# Shaping a minibinder against a cupin domain

The binder covers a surface made mostly of loops on an archaeal cupin domain-containing protein. That surface includes a small hydrophobic patch, a histidine-rich loop and a proline-rich stretch that runs into an acidic tail.

Target sequence: MNVESLDEHDTPEVLDGVFLTQLAACERMSVQHFRIEPGSVVGDHSHEHEQAGYLFGGSILFTVDGEEHHVEAGDSYVIPGHAVHSAEVTGDEAAVGVELFSPPRTNPPWAEDEDGDAE

Starting binder, a helical protein of 93 residues: NLREFYLAYYRKQRAELRKLRAKLRKLRKAKKTKKTKKAIKATKKRLRGVLVRLWLVSDDEEQIKISKGPFTEERLDEIEAYINAKIAEAEAQ

In silico complex, binder last:
Amino acid sequence: MNVESLDEHDTPEVLDGVFLTQLAACERMSVQHFRIEPGSVVGDHSHEHEQAGYLFGGSILFTVDGEEHHVEAGDSYVIPGHAVHSAEVTGDEAAVGVELFSPPRTNPPWAEDEDGDAE
Amino acid sequence: NLREFYLAYYRKQRAELRKLRAKLRKLRKAKKTKKTKKAIKATKKRLRGVLVRLWLVSDDEEQIKISKGPFTEERLDEIEAYINAKIAEAEAQ
């Protein structure tokens, strides 16, 4: 059984206003915590991974294959694999939640301490 | 369609990478001041943004391999080669 605590991980700002933390993972799925500040957008992208989520705080406007879907705290959602989607935080609260990916996503590029380049 | 989405996506990242590479080369040749050090750091942050956006659409083994390490010219060549390969794959569809 894998248990990963958010407190034990860095929560880097991977895009402007977007903080992603990879947490628990197994053979078939991975868990990612997110915090996205008000007015921030994760622009259109697509991937093979099915993406389920649960929003603990804030509200998000998802656009999925051109259709708008409003998600608020307490809602869950699933974005089908290969769907083109974007996320925009609405309102004045940060959007905080978790997302599950299947297949898993466990090697994010923001492990930048190896960059080691203080130049 | 999805093919055209990926072509536009990867072409946009390639253009951004090339722009940032040119900027980084210029900054690394410039006099090392507080201003140029800050500009280098900001440029590297934007280069990491390119890597994040490449990861958003794929986490294949080659993408993971290019996502780590310093932004040397060799590494930036590898990143550009990865993007070029993805464009070629999409063009062949």

All structures and binding outcomes here are computed predictions, and none comes from an experiment.

## The second helix and its neighbors

Q: Binder Val52, on helix 2, nestles against target Val14, Leu15 and Trp110, while binder Ser58, in the next loop, grazes target Arg105. What do V52I and S58D do together?

A: Predicted affinity is far lower, and no reliable complex emerges. Isoleucine may crowd the hydrophobic patch, or aspartate may disturb the loop, but the trial cannot separate them.

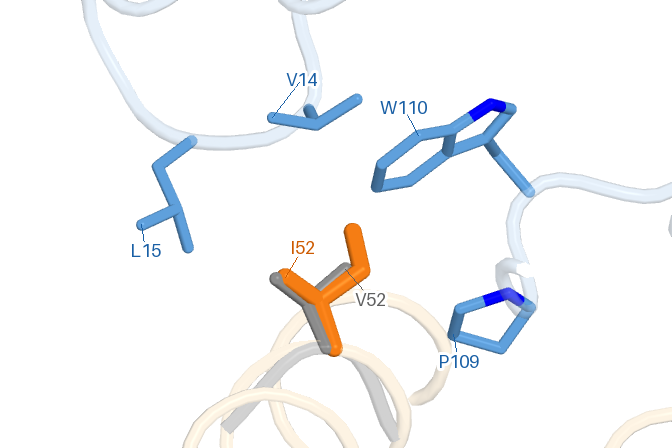
V52I, with the old side chain in gray, the new one in orange, and target Val14, Leu15, Pro109 and Trp110 in blue. Each close-up shows one of several predicted models, with close polar atoms joined by dashes; the discussion ignores those that don't recur across predictions.

Q: Binder Ile64, on helix 3, rests on target Asn107. How does I64E fare?

A: Computed binding goes down. The glutamate still meets Asn107, but binder Asp59 loses its hydrogen bond to target His49 and its salt bridge to target Arg105, and sits near target Glu48. The added charge may shift the loop into that repulsive pairing.

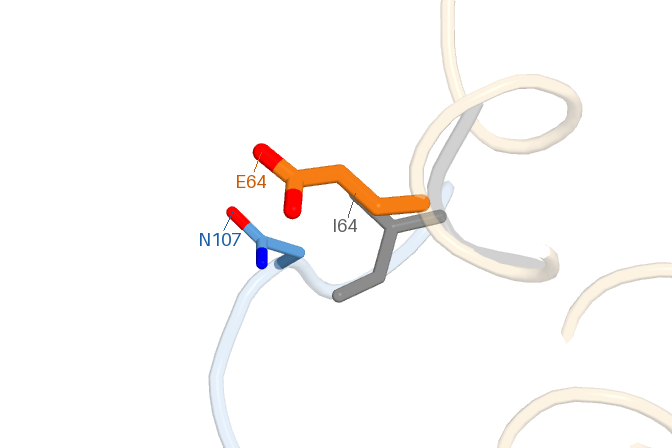
I64E beside target Asn107.

Q: Binder Trp55, on helix 2, lies against target Arg105, Pro108, Pro109 and Trp110, and its backbone hydrogen-bonds to Arg105. What if W55I is paired with D59S, which replaces the partner of target His49 and Arg105?

A: The pair is computed to be strongly unfavorable, leaving the binder's placement uncertain. A broad aromatic face and a charge disappear at once, and either loss could be responsible.

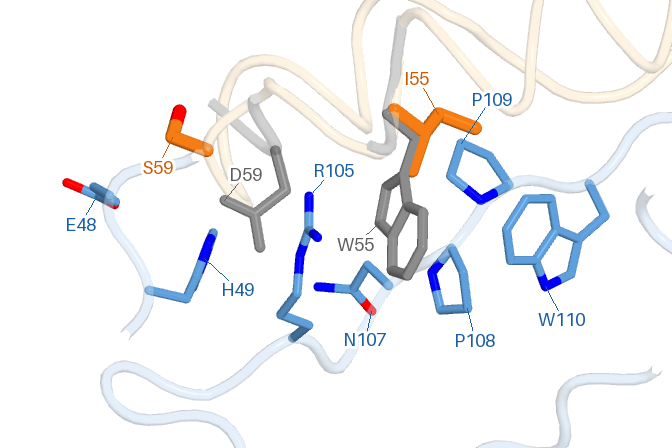
W55I and D59S with target Glu48, His49, Arg105 and Asn107 through Trp110.

Q: Binder Val57, at the end of helix 2, touches target His45. What follows from V57L?

A: Predicted affinity is lower. Leucine keeps that contact, but binder Tyr6 loses its hydrogen bond to the backbone of target Ser46. The longer side chain may nudge helix 1 aside.

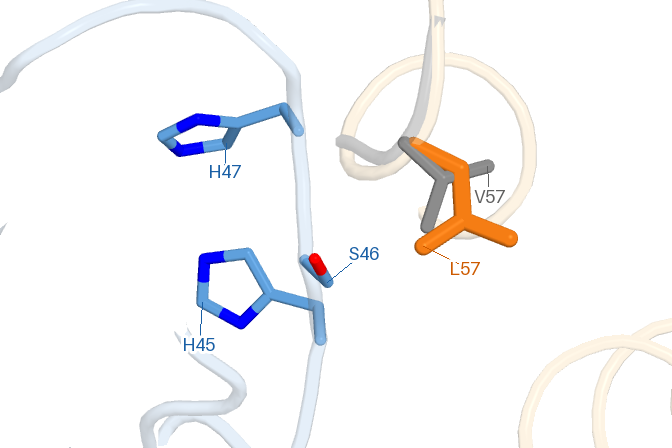
V57L near target His45, Ser46 and His47.

Q: Binder Val52 meets the hydrophobic patch, and binder Asp59 pairs with target His49 and Arg105. How about V52Y with D59E?

A: Computed binding goes down sharply, with no dependable bound arrangement. Tyrosine may be too bulky, or glutamate may carry the same charge too far out. The starting design remains the current lead.

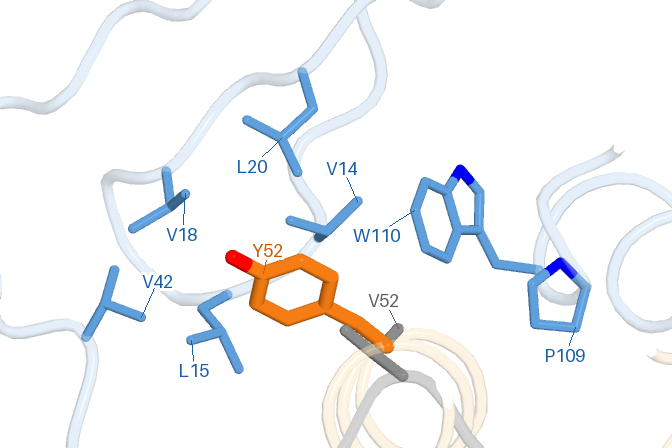
V52Y among target Val14, Leu15, Val18, Leu20, Val42, Pro109 and Trp110.

## The rim and the proline-rich stretch

Q: Binder Tyr6, on helix 1, leans on target Ser46 and hydrogen-bonds to its side chain and backbone. What does Y6K do?

A: Predicted affinity is higher, and this design becomes the current lead. Lys6 makes no lasting contact. Elsewhere, binder Arg48 reaches target Ala111, and binder Trp55 gains a hydrogen bond to the backbone of target Thr106 while leaving Trp110. Binder Ile64 also leaves target Asn107. Perhaps removing the ring lets the binder settle more comfortably, despite the hydrogen bonds given up.

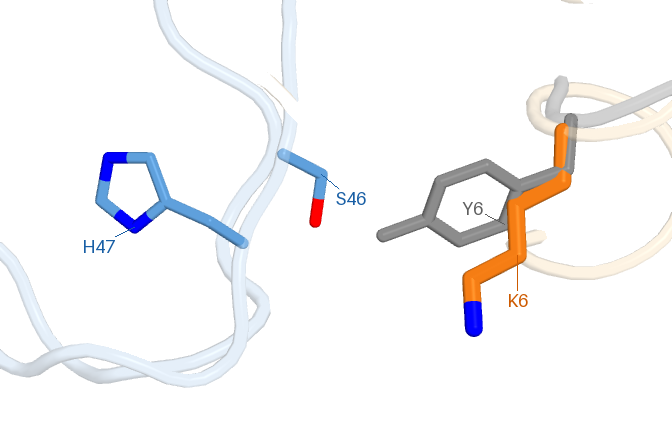
Y6K beside target Ser46 and His47.

Q: Binder Gly49, on helix 2, only brushes target Leu15, and binder Gln63, on helix 3, just reaches target Pro109. What comes of G49H with Q63F?

A: The pair is computed to be favorable, and both changes join Y6K in the current lead. The histidine rests on Leu15 and the phenylalanine on Pro109. Binder Val52 and Trp55 regain target Trp110, and binder Val57 meets target Ser46, although the contacts with target Ala111 and Thr106 go. The rings plausibly cover exposed nonpolar surface, but this trial credits neither alone.

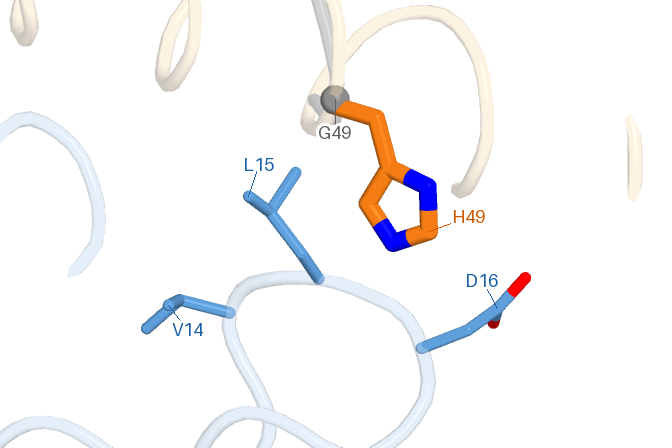
G49H with target Val14, Leu15 and Asp16.

Q: Binder Lys44, on helix 2, skims target Glu119, while binder Trp55 covers target Arg105 and Pro108 through Trp110. What happens with K44R and W55L?

A: Predicted affinity is much lower, and the complex cannot be placed with confidence. Both trials that shrink Trp55 end this way, suggesting that an aliphatic side chain cannot replace its ring, though each includes another change.

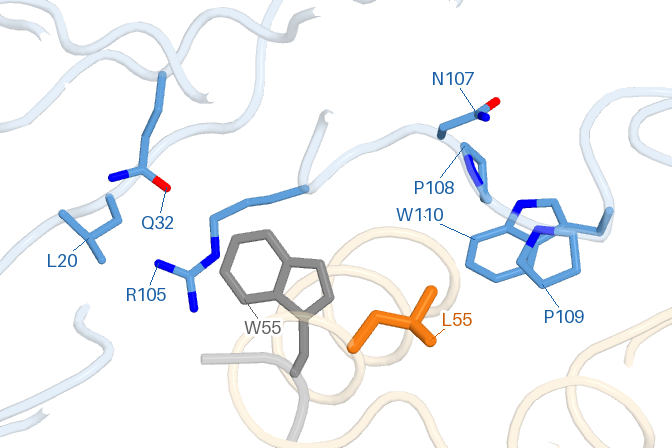
W55L with target Leu20, Gln32, Arg105 and Asn107 through Trp110.

## The acidic tail and the histidine-rich loop

Q: What does K44M do alone, given binder Lys44's faint contact with target Glu119?

A: Computed binding is essentially unchanged, and the current lead keeps lysine. Methionine finds no steady partner, so the charge here seems to contribute little.

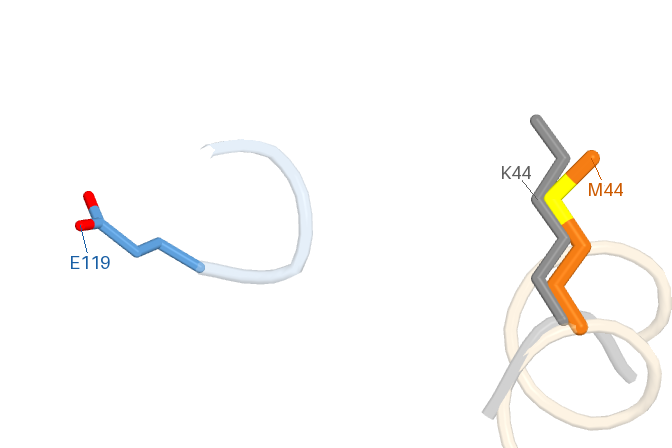
K44M near target Glu119.

Q: Binder Phe5, on helix 1, sits against target Asp44, His45 and Val84. How does F5Y fare alongside K44H, at the position beside target Glu119?

A: Computed binding goes down. Tyrosine keeps only Val84, and histidine grazes target Asp117 and Glu119. The added hydroxyl may displace the ring, although the histidine could also contribute.

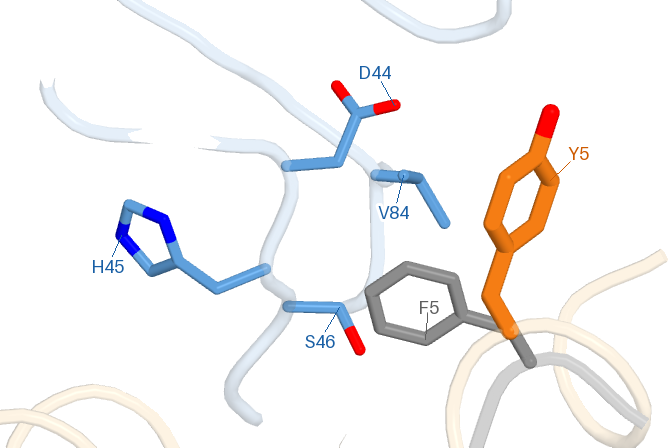
F5Y with target Asp44, His45, Ser46 and Val84.

Q: Binder Leu51, on helix 2, contacts target Pro109. What if L51Y accompanies F5T, which replaces the ring against target Asp44, His45 and Val84?

A: These changes are computed to be highly unfavorable, and no trustworthy complex results. Threonine may be too small to cover its site, or tyrosine too large beside Pro109.

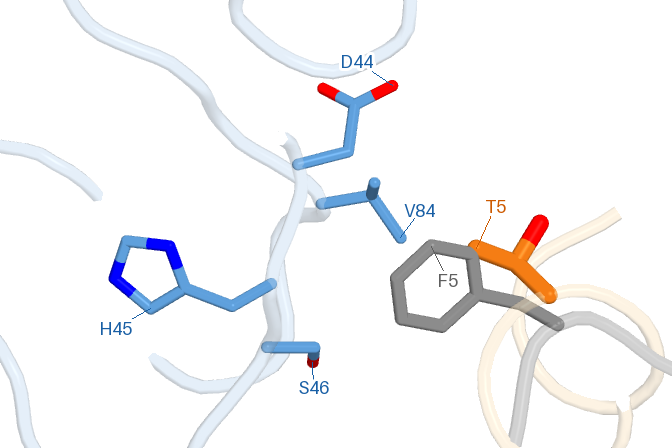
F5T, laid onto the earlier design's pose, with target Asp44, His45, Ser46 and Val84.

Q: Suppose that same ring changes by F5L, with K44M beside target Glu119. What then?

A: Predicted affinity is lower. Leucine holds target Asp44 and Val84 but misses His45, while methionine touches Glu119. Binder Lys45 loses a salt bridge to target Asp16, and contacts with target Ser46 and Asn107 lapse. Since K44M alone is neutral, F5L is the likely cause, perhaps because leucine lacks a flat face for His45.

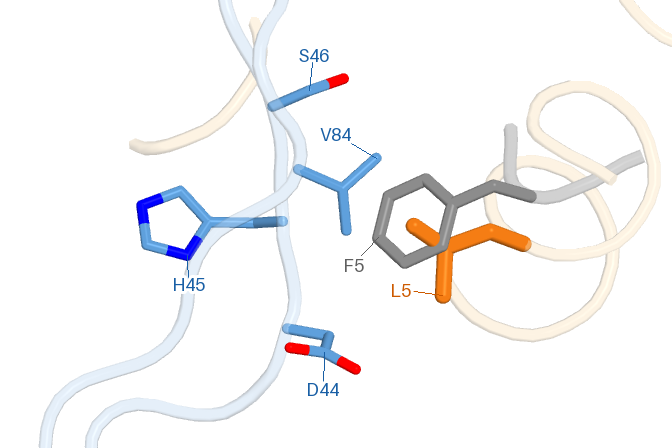
F5L against target Asp44, His45, Ser46 and Val84.

Q: Binder Phe5 covers target His45 and its neighbors, and binder Asp59 links target His49 and Arg105. What do F5Y and D59W do together?

A: Computed binding goes down steeply. This time tyrosine keeps phenylalanine's contacts and hydrogen-bonds to the backbone of target Asp44 and His45. Tryptophan lies along target His47, Glu48 and His49 without the aspartate's hydrogen bond or salt bridge. Losing those polar links plausibly outweighs the new contacts, though D59W is not tested alone.

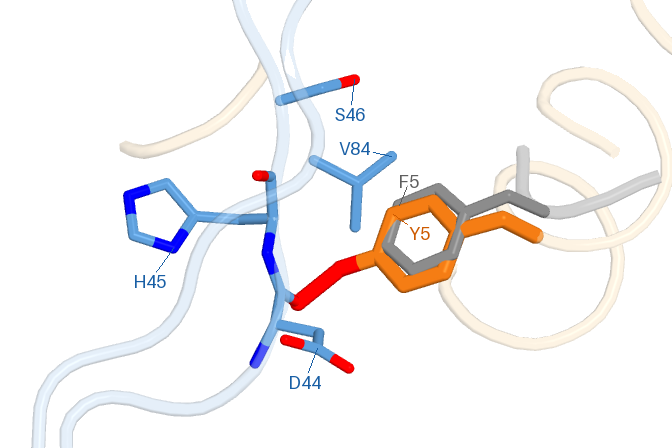
F5Y beside target Asp44, His45, Ser46 and Val84.

Q: Binder Lys44 lightly touches target Glu119, and binder His49 rests on target Leu15. How do K44Y and H49N fare?

A: The combination is computed to be unfavorable. Tyrosine meets target Gly116 and Asp117, and asparagine still touches Leu15, so the contacts offer no clear explanation.

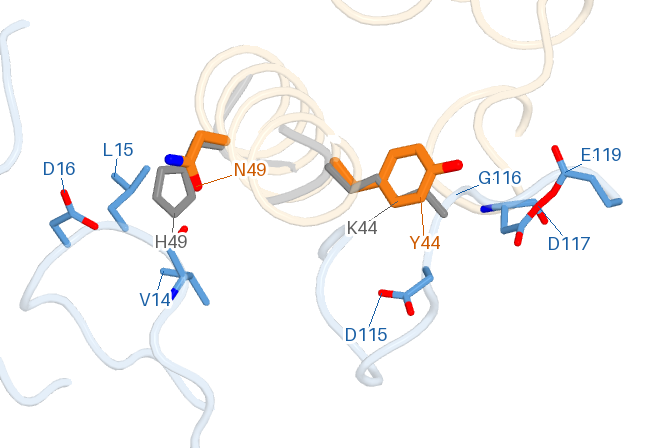
K44Y and H49N with target Val14 through Asp16, Asp115 through Asp117, and Glu119.

## The third and fourth helices

Q: Binder Phe63 lies on target Pro109. What does F63I do?

A: Predicted affinity stays about level, and the current lead retains phenylalanine. Isoleucine has no stable target contact. Binder Trp55 trades target Trp110 for Thr106 and Asn107, binder Asp59 settles against target Arg105, and binder Val57 leaves target His45 and Ser46. The ring seems dispensable, hinting that G49H supplies much of the earlier gain.

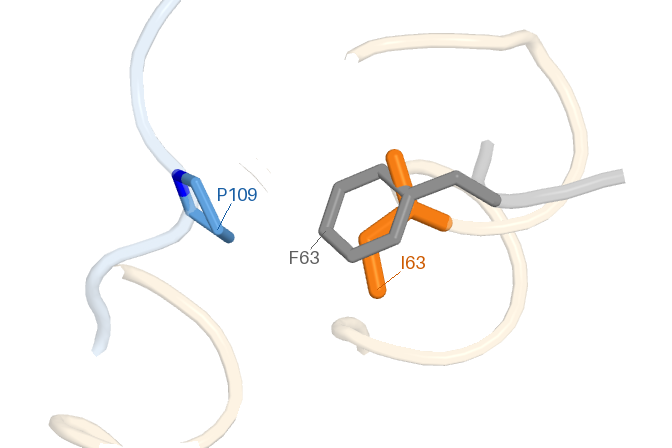
F63I beside target Pro109.

Q: Binder Asn84 and Ala90, on helix 4, have no regular contact with the target. What follows from N84D with A90L?

A: Computed binding goes up, and both changes enter the current lead. Neither new residue holds a target contact. Binder Arg48 gains a salt bridge to target Asp115, which binder Phe71 also touches, while binder Val57 and Ile64 lose their contacts. An indirect effect on the fold is possible, but the contacts do not establish a cause.

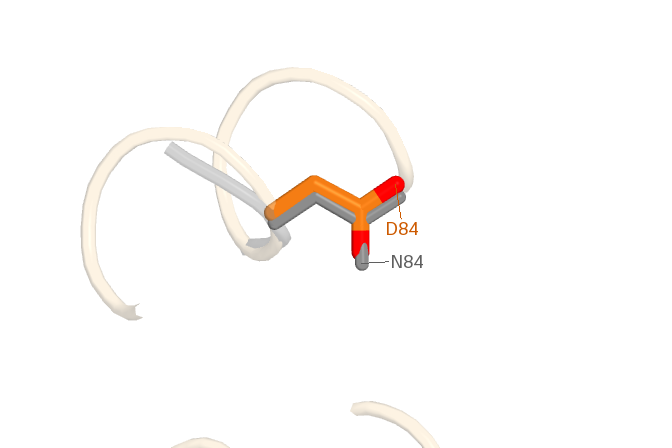
N84D, with no target residue close enough to draw.

## What this surface asks of a binder

The best design carries Y6K, G49H, Q63F, N84D and A90L, and its predicted affinity is far higher than that of the start.

Final sequence: NLREFKLAYYRKQRAELRKLRAKLRKLRKAKKTKKTKKAIKATKKRLRHVLVRLWLVSDDEEFIKISKGPFTEERLDEIEAYIDAKIAELEAQ

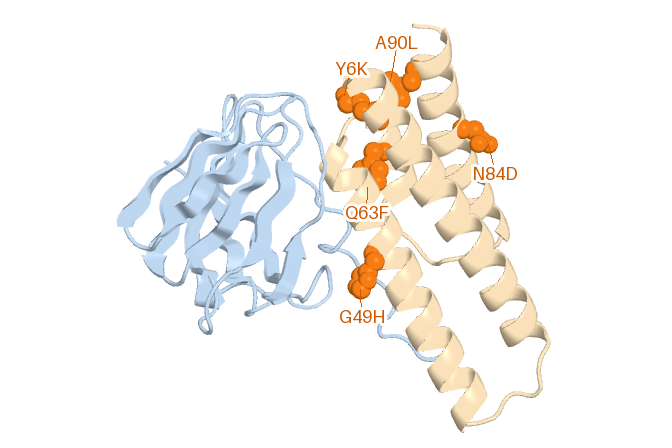
The whole final complex, with the target pale blue, the binder pale orange and side chains that differ from the start as orange spheres.

The predictions favor phenylalanine at binder position 5, against target His45 and Val84, and a compact valine at binder position 57. They also favor binder Val52 and His49 over target Leu15, binder Trp55 across the proline-rich stretch, and binder Asp59 between target His49 and Arg105, although those preferences rest on paired changes.

The binder's edges are more forgiving in these predictions. Position 6 does better with lysine than tyrosine, position 44 accepts methionine, position 63 accepts isoleucine, and Asp84 with Leu90 helps from a distance. The predictions argue against extra bulk at binder positions 52 and 57, smaller side chains at 5 and 55, glutamate at 64, and giving up the short acidic side chain at 59.